Side-chain changes in an antibody Fv modelled against an ArsR family transcriptional regulator

Target, an ArsR family regulator from Pseudomonadota (possibly a single domain): MDGVLQYLRSHGQGFDTEIAAAIGMPIEKVRRQLADLSADGDVLVCRSIQFKEGQPVEAMLCRVSGYIPPASPGRKPKR

Starting Fv: VH: QVQLKESGPGILQPSQTLSLTCSFSGFSPEEKRKRKSWIRQPSGKGLEWLAHILTGDETLYNPSLKSRLKISKDTSNNQVFLKITSVDTADTATYYCVQLSKGYWGQGTSVTVSS VL: DIVLTQSPGSLAVSLGQRATISCRASESLERLGFDNLHWYQQKPGQPPKLLIYRASNRASGIPDRFSGSGSRTDFTLTINPVEADDVATYYCQQSVSSPVTFGAGTKLEIK

This is the structural model for those sequences.
Amino acid sequence: MDGVLQYLRSHGQGFDTEIAAAIGMPIEKVRRQLADLSADGDVLVCRSIQFKEGQPVEAMLCRVSGYIPPASPGRKPKR
Amino acid sequence: QVQLKESGPGILQPSQTLSLTCSFSGFSPEEKRKRKSWIRQPSGKGLEWLAHILTGDETLYNPSLKSRLKISKDTSNNQVFLKITSVDTADTATYYCVQLSKGYWGQGTSVTVSS
Amino acid sequence: DIVLTQSPGSLAVSLGQRATISCRASESLERLGFDNLHWYQQKPGQPPKLLIYRASNRASGIPDRFSGSGSRTDFTLTINPVEADDVATYYCQQSVSSPVTFGAGTKLEIK
Repeated sequence: MDGVLQYLRSHGQGFDTEIAAAIGMPIEKVRRQLADLSADGDVLVCRSIQFKEGQPVEAMLCRVSGYIPPASPGRKPKR
Repeated sequence: QVQLKESGPGILQPSQTLSLTCSFSGFSPEEKRKRKSWIRQPSGKGLEWLAHILTGDETLYNPSLKSRLKISKDTSNNQVFLKITSVDTADTATYYCVQLSKGYWGQGTSVTVSS
Repeated sequence: DIVLTQSPGSLAVSLGQRATISCRASESLERLGFDNLHWYQQKPGQPPKLLIYRASNRASGIPDRFSGSGSRTDFTLTINPVEADDVATYYCQQSVSSPVTFGAGTKLEIK
């Protein structure tokens, strides 16, 4: 089952945990597939800061290459 | 067998635009679309990444040279290109076309910017 | 930018002995449970050749005497035993962020 790339092509982007939940795949298997897809240039993995209970939490946002994400107030500029 | 081969002008003068072509062969249809990169190496020095072009045609550039770089591809003709505008002697190097995920490197093409 | 610091800059090792090359990253190279540090061998006049990917996986056709270890920020390439064909410069490379960066290299010689 190779639903990780299919999911990302349909949604543009998603966190690894969201992908795992949506397609019913164990997170470790999702991460292996994301790492391979990223190495091949099909997917980009970006560190993103989310806030849980007021605390910043690092998360891995994955997107298909060429997808232009909408402007988001939760996305921090990198310097 | 999988091959990447660079071609370029060899020698050019400062202020000119360097145009490089990478021709690749022996790749499956799936592999043809995968990320390609340009990396350069001045003689006796280390390796410097210049650019990626990704499967979705997204481009990424080394920020220290970004305003001077343009990477592009023509997948139907199995080619990837790099342009560097306004060259100077610091751009003298061997230039490599690379598929990093598989460790595929071309033989390199030598470029000298003479004063 | 992620800085990769290799040590030593050069080393001389007797045939049949062990060579150890270190690469230290300015921040963790772990993403998605993998350490994204790669090792290359380069001989004069040749392009770099991939030896080890993701810290510890040998590339196709690379003999068992090359091995990689380490995680996060501290990585090691080990060549054991060293053979005459191993005279080269060795580079580490990270693939976690743009710009992609390489270590400055380690020259291996036979003494």

The site spans helical target residues, notably the stretch from Arg31 to Asp40, a loop at Gly41 and Asp42, strand residues including Leu44, Val45, Met60 and Arg63, and a loop at Ser65 and Gly66. Numbering is sequential along each chain. Binder residues are marked VH or VL, and unmarked residues belong to the target. All structures and binding effects here are computed, and none is measured. Each variant is made from, and compared with, the best design so far, called the parent.

The VL L32N/R54F variant is predicted to be a much weaker binder than the starting parent. In the parent, VL Leu32 nestles among Asp16, Arg31, Leu34, Val45 and Met60, while VL Arg54 forms a salt bridge with Asp36 and hydrogen-bonds to the Ala35 backbone. The variant cannot be placed reliably on the target. It gives up both a hydrophobic side chain and a charge pair, and their effects cannot be separated.

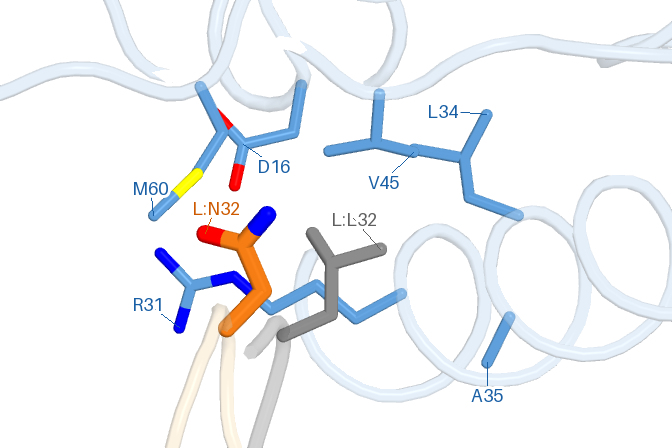
VL L32N laid onto the parent's pose near Leu34, Val45 and Met60, with the old side chain gray, the new one orange and target residues blue. Each close-up shows one of several predicted models, with close polar atoms joined by dashes; only those that persist from model to model count as bonds in the text.

VH T55I is predicted to destabilize the complex greatly. VH Thr55 lies against Asp42 and hydrogen-bonds to it and to the Gly41 backbone. With isoleucine, no dependable pose emerges. A larger, wholly nonpolar side chain may not fit so close to this polar loop.

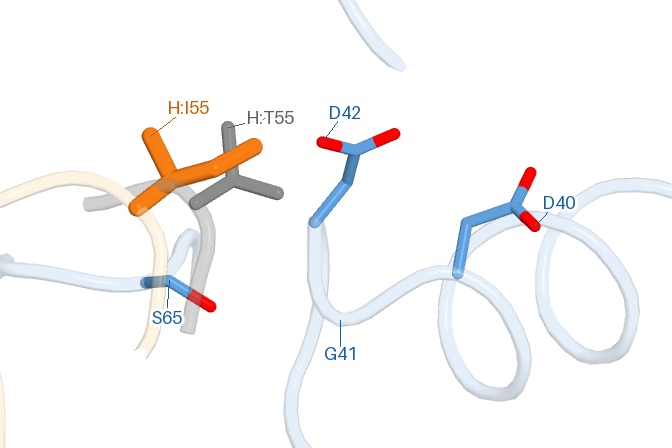
VH T55I beside Asp40, Gly41, Asp42 and Ser65.

With VL S98L, modelled binding appears diminished. Neither serine nor leucine holds a lasting contact with the target here. VL Leu32 loses its contact with Asp16, which suggests an indirect effect, although the cause is unclear.

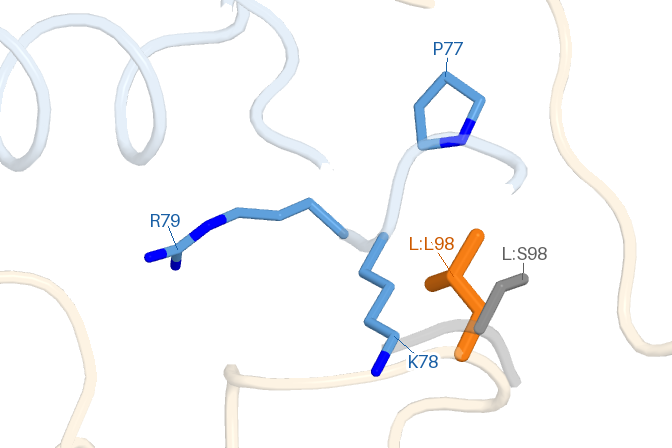
VL S98L with Pro77, Lys78 and Arg79.

VL L32T underperforms the parent in predicted binding. Threonine still meets Arg31 and Met60 but no longer reaches Asp16, Leu34 or Val45, and neighboring VL Arg31 loses touch with Met60. The shorter, more polar side chain probably underfills a partly hydrophobic pocket.

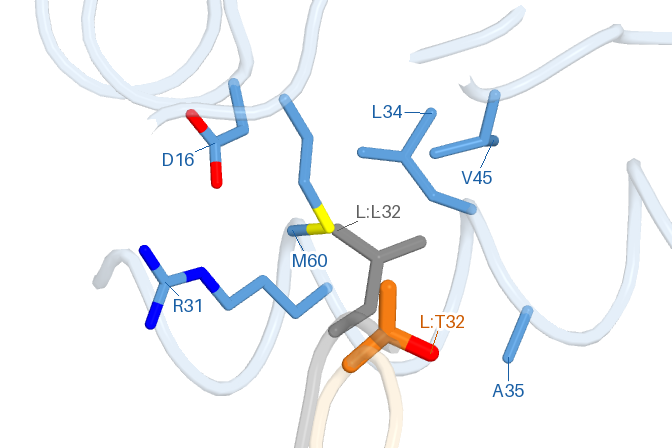
VL L32T among Asp16, Arg31, Leu34, Val45 and Met60.

In this model, VL F34W leaves the Fv far worse at binding the target. VL Phe34 rests against Arg32 and Ala35 on the helix, whereas the tryptophan variant has no well-defined placement. Both residues are aromatic, so the larger indole may be too bulky or the wrong shape.

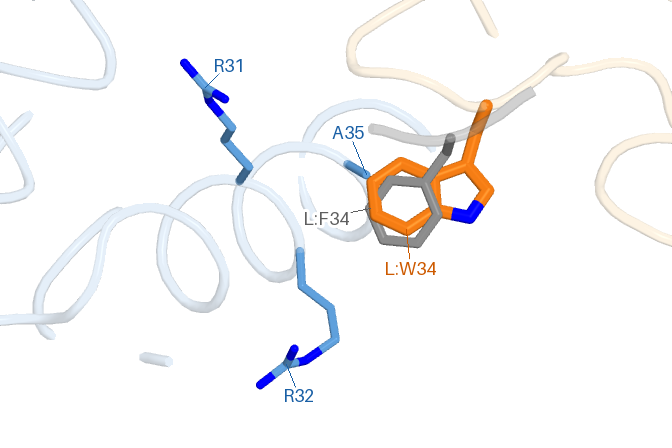
VL F34W beside Arg31, Arg32 and Ala35.

For VH K34I/G56E, predicted binding worsens. Isoleucine gives up the salt bridge and packing of VH Lys34 with Asp40, and glutamate trades the backbone hydrogen bond of VH Gly56 to Ser65 for contact with Arg9. The pose shifts. VH Arg35 takes over the Asp40 salt bridge but loses its hydrogen bonds to the Ala39 and Asp40 backbone, and VH Leu54 leaves Leu44. The new contacts apparently do not compensate, though neither change can be blamed individually.

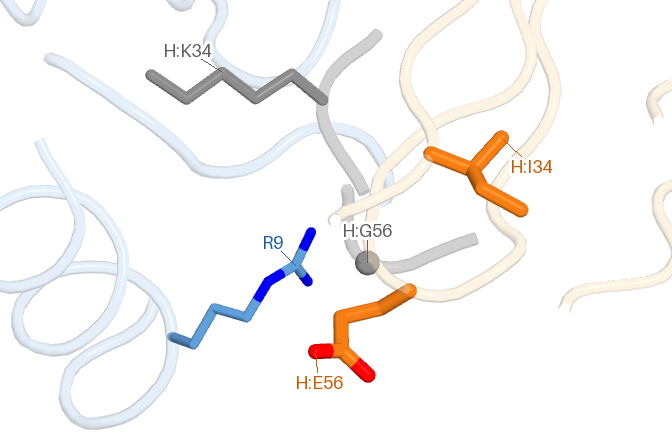
VH K34I/G56E with Arg9, the parent laid onto the variant's pose.

The VL L32Q variant is expected to bind far more weakly than the parent. Leucine's contacts give way to an uncertain pose. Glutamine is long enough to reach into the pocket, so its polar amide is the likelier problem beside Leu34, Val45 and Met60. The asparagine and threonine variants also fit a preference for a nonpolar residue here.

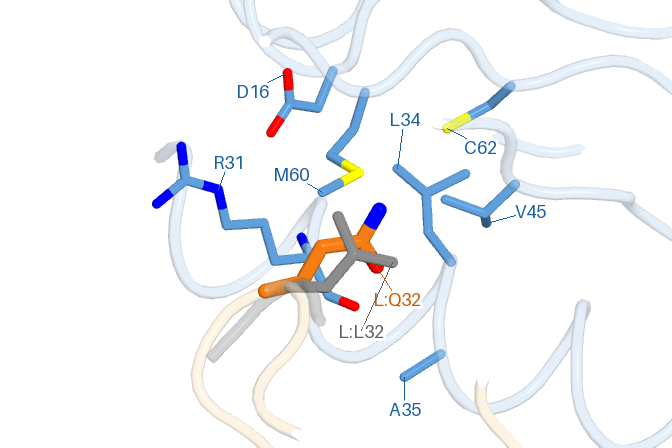
VL L32Q laid onto the parent's pose near Leu34, Val45, Met60 and Cys62.

VL N36F is predicted to stabilize the complex greatly. VL Asn36 has no persistent target contact, but phenylalanine lies against Ala35, and VL Leu32 now reaches Ala35 too. Alanine's small methyl group leaves room for a ring to approach the helix, and the change plausibly completes a hydrophobic cluster with VL Leu32 and VL Phe34. This variant becomes the parent.

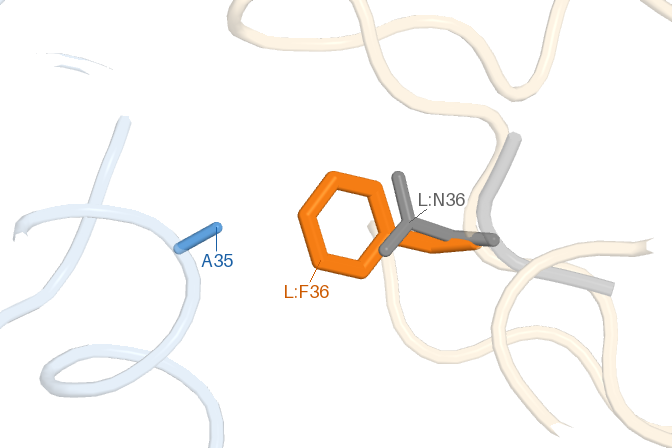
VL N36F beside Ala35.

With VH T55S, modelled binding appears unaffected. Serine keeps hydrogen bonds to Asp42 and the Gly41 backbone and adds one to Ser65, while the packing against Asp42 and the main-chain pairing with Gly41 are lost. Threonine's methyl group thus seems dispensable. The parent is retained.

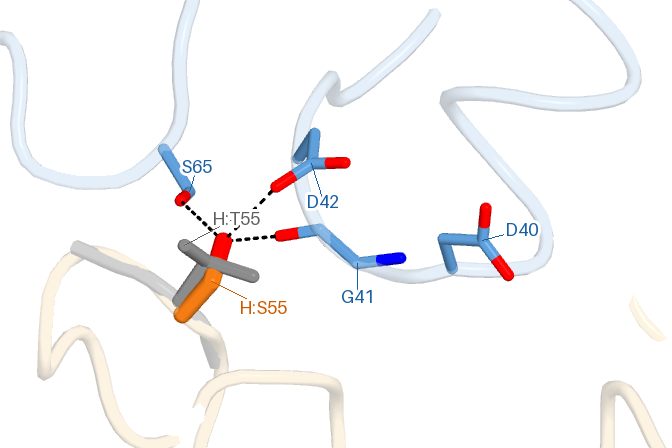
VH T55S beside Gly41, Asp42 and Ser65.

VH R35K/G56A outperforms the parent in predicted binding. VH Lys35 loses arginine's hydrogen bond to the Ala39 backbone, keeps the main-chain bond with Asp40 and settles against Gly41. VH Ala56 replaces a backbone hydrogen bond to Ser65 with packing against that residue. VH Thr55 also gains contact with Gly41 and a hydrogen bond to Ser65. A closer fit around the two target loops may explain the gain, which cannot be assigned to either change alone. Both are carried into the new parent.

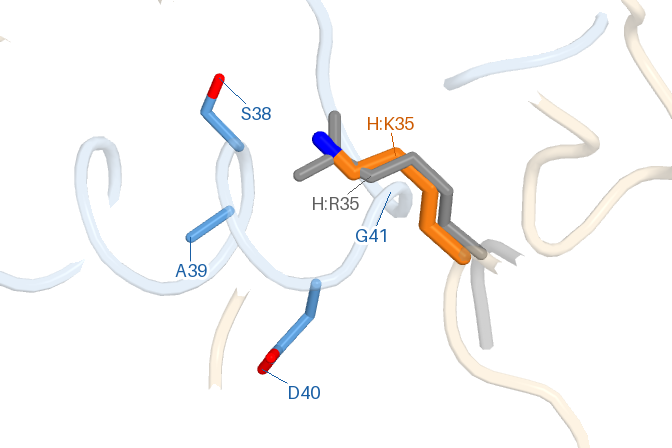
VH R35K beside Ser38, Ala39, Asp40 and Gly41.

In this model, VH R33T with VL F36I leaves the Fv worse at binding. VH Arg33 forms a salt bridge with Asp42, despite lying near the like-charged Arg9, and VL Phe36 covers Ala35. Neither replacement maintains a target contact. The lost charge pair, the lost ring or both could be responsible.

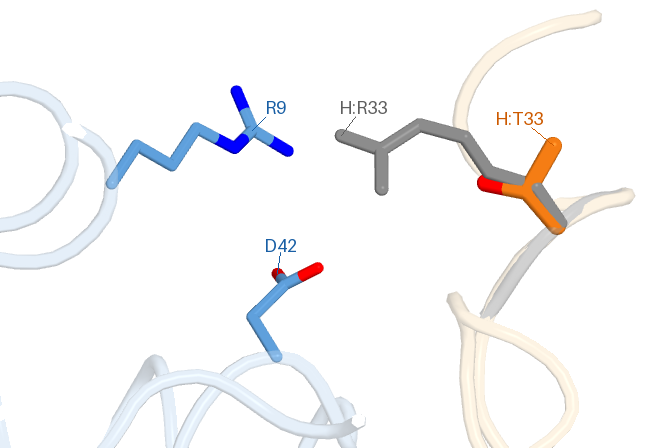
VH R33T with Arg9 and Asp42.

For VH T59Q, predicted binding holds steady. Neither residue at this CDR-H2 position consistently engages the target, so exchanging one polar side chain for another probably matters little. The change is not kept.

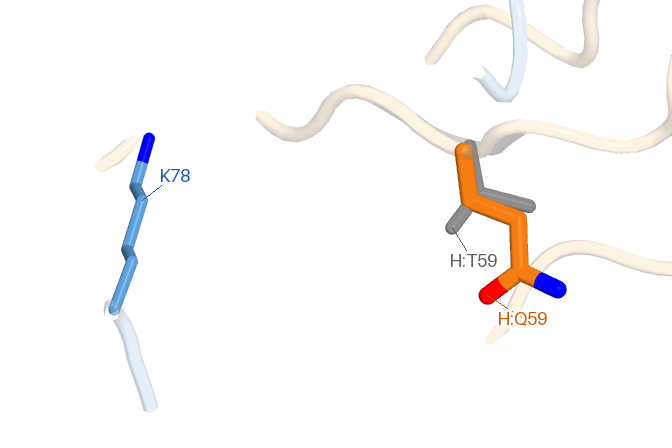
VH T59Q with Lys78.

The VH Y61W variant is predicted to be neither stronger nor weaker than the parent. Tyrosine and tryptophan both lack a stable target contact, so the larger ring seems to add no useful surface. The parent keeps tyrosine.

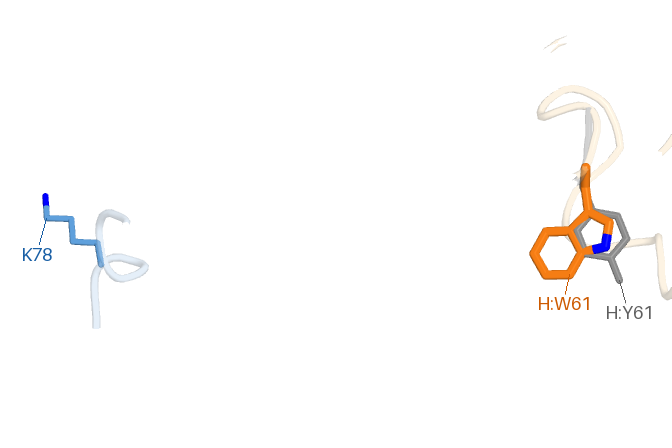
VH Y61W with Lys78.

VH K35M leaves the computed stability of the complex essentially unchanged. Methionine reproduces lysine's main-chain hydrogen bond with Asp40 and its contact with Gly41. Despite the acidic surroundings, the position appears to work through its backbone and packing, with no need for a positive charge. Lysine stays.

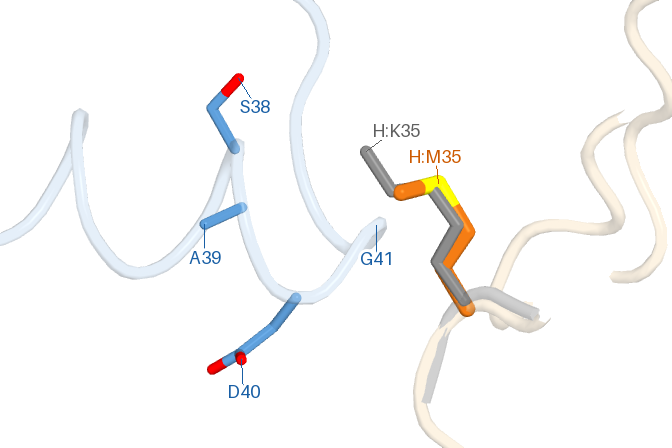
VH K35M beside Ala39, Asp40 and Gly41.

With VH T55A/L60F, modelled binding appears much as before. Alanine loses threonine's hydrogen bonds to Gly41, Asp42 and Ser65 and only grazes the first two. Meanwhile, VH Phe60 makes firm contact with Leu44, which leucine merely brushed, and VH Glu58 gains a hydrogen bond to Ser65. Gains may offset losses, or both changes may be nearly neutral. Tolerance of serine and alanine at VH position 55 suggests that isoleucine's difficulty is mainly its bulk. Neither change is adopted.

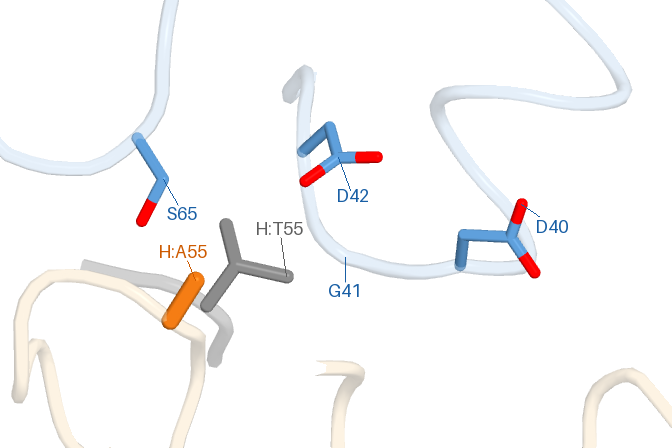
VH T55A beside Gly41, Asp42 and Ser65.

VH L54F roughly matches the parent in predicted binding. Phenylalanine touches Gly41, Leu44 and Ser65, just as leucine does. Elsewhere, VH Ala56 gains a backbone hydrogen bond to Ser65 and VL Leu32 loses contact with Ala35. Either hydrophobic side chain seems to cover this patch adequately, and the parent stands.

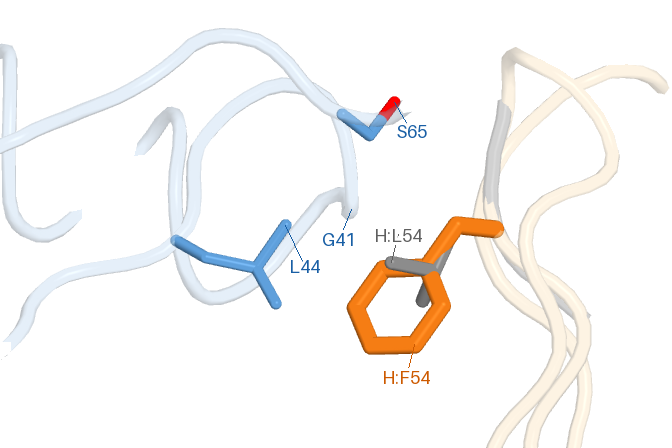
VH L54F beside Gly41, Leu44 and Ser65.

The best design overall carries VL N36F and VH R35K/G56A. It is predicted to bind far better than the starting Fv, and its interface is modelled with confidence.

Final Fv: VH: QVQLKESGPGILQPSQTLSLTCSFSGFSPEEKRKKKSWIRQPSGKGLEWLAHILTADETLYNPSLKSRLKISKDTSNNQVFLKITSVDTADTATYYCVQLSKGYWGQGTSVTVSS VL: DIVLTQSPGSLAVSLGQRATISCRASESLERLGFDFLHWYQQKPGQPPKLLIYRASNRASGIPDRFSGSGSRTDFTLTINPVEADDVATYYCQQSVSSPVTFGAGTKLEIK

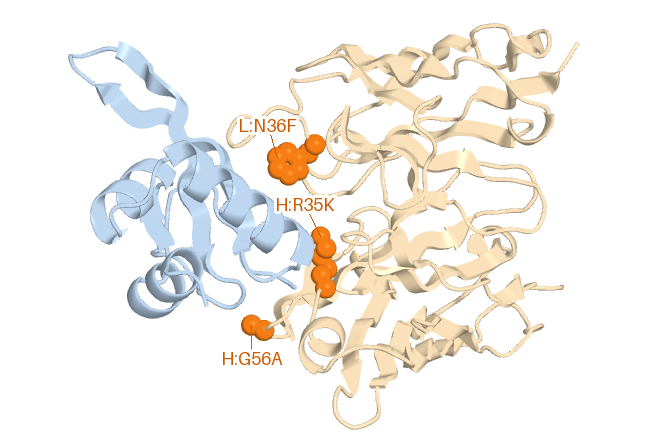
The final complex, with the target pale blue, the Fv pale orange and side chains that differ from the start shown as orange spheres.

Against this target, the predictions favor a hydrophobic CDR-L1 cluster, with VL Leu32 in the pocket lined by Leu34, Val45 and Met60, and phenylalanines at VL positions 34 and 36 against the helix around Ala35. The best design also keeps salt bridges from VH Arg33 to Asp42, VH Lys34 to Asp40 and VL Arg54 to Asp36, although each of these residues is replaced only alongside another change. Its VH Glu58 bridge to Arg63 and VH Ser101 hydrogen bond to Asp40 are untested.

Around the Gly41 and Ser65 loops, the predictions favor a close fit: leucine or phenylalanine at VH position 54, a small residue such as threonine or serine at 55, and alanine at 56 together with lysine or methionine at 35. They disfavor polar residues at VL position 32, tryptophan at VL 34, leucine at VL 98 and isoleucine at VH 55, while the changes tried at VH 59 and 61 offer no predicted gain.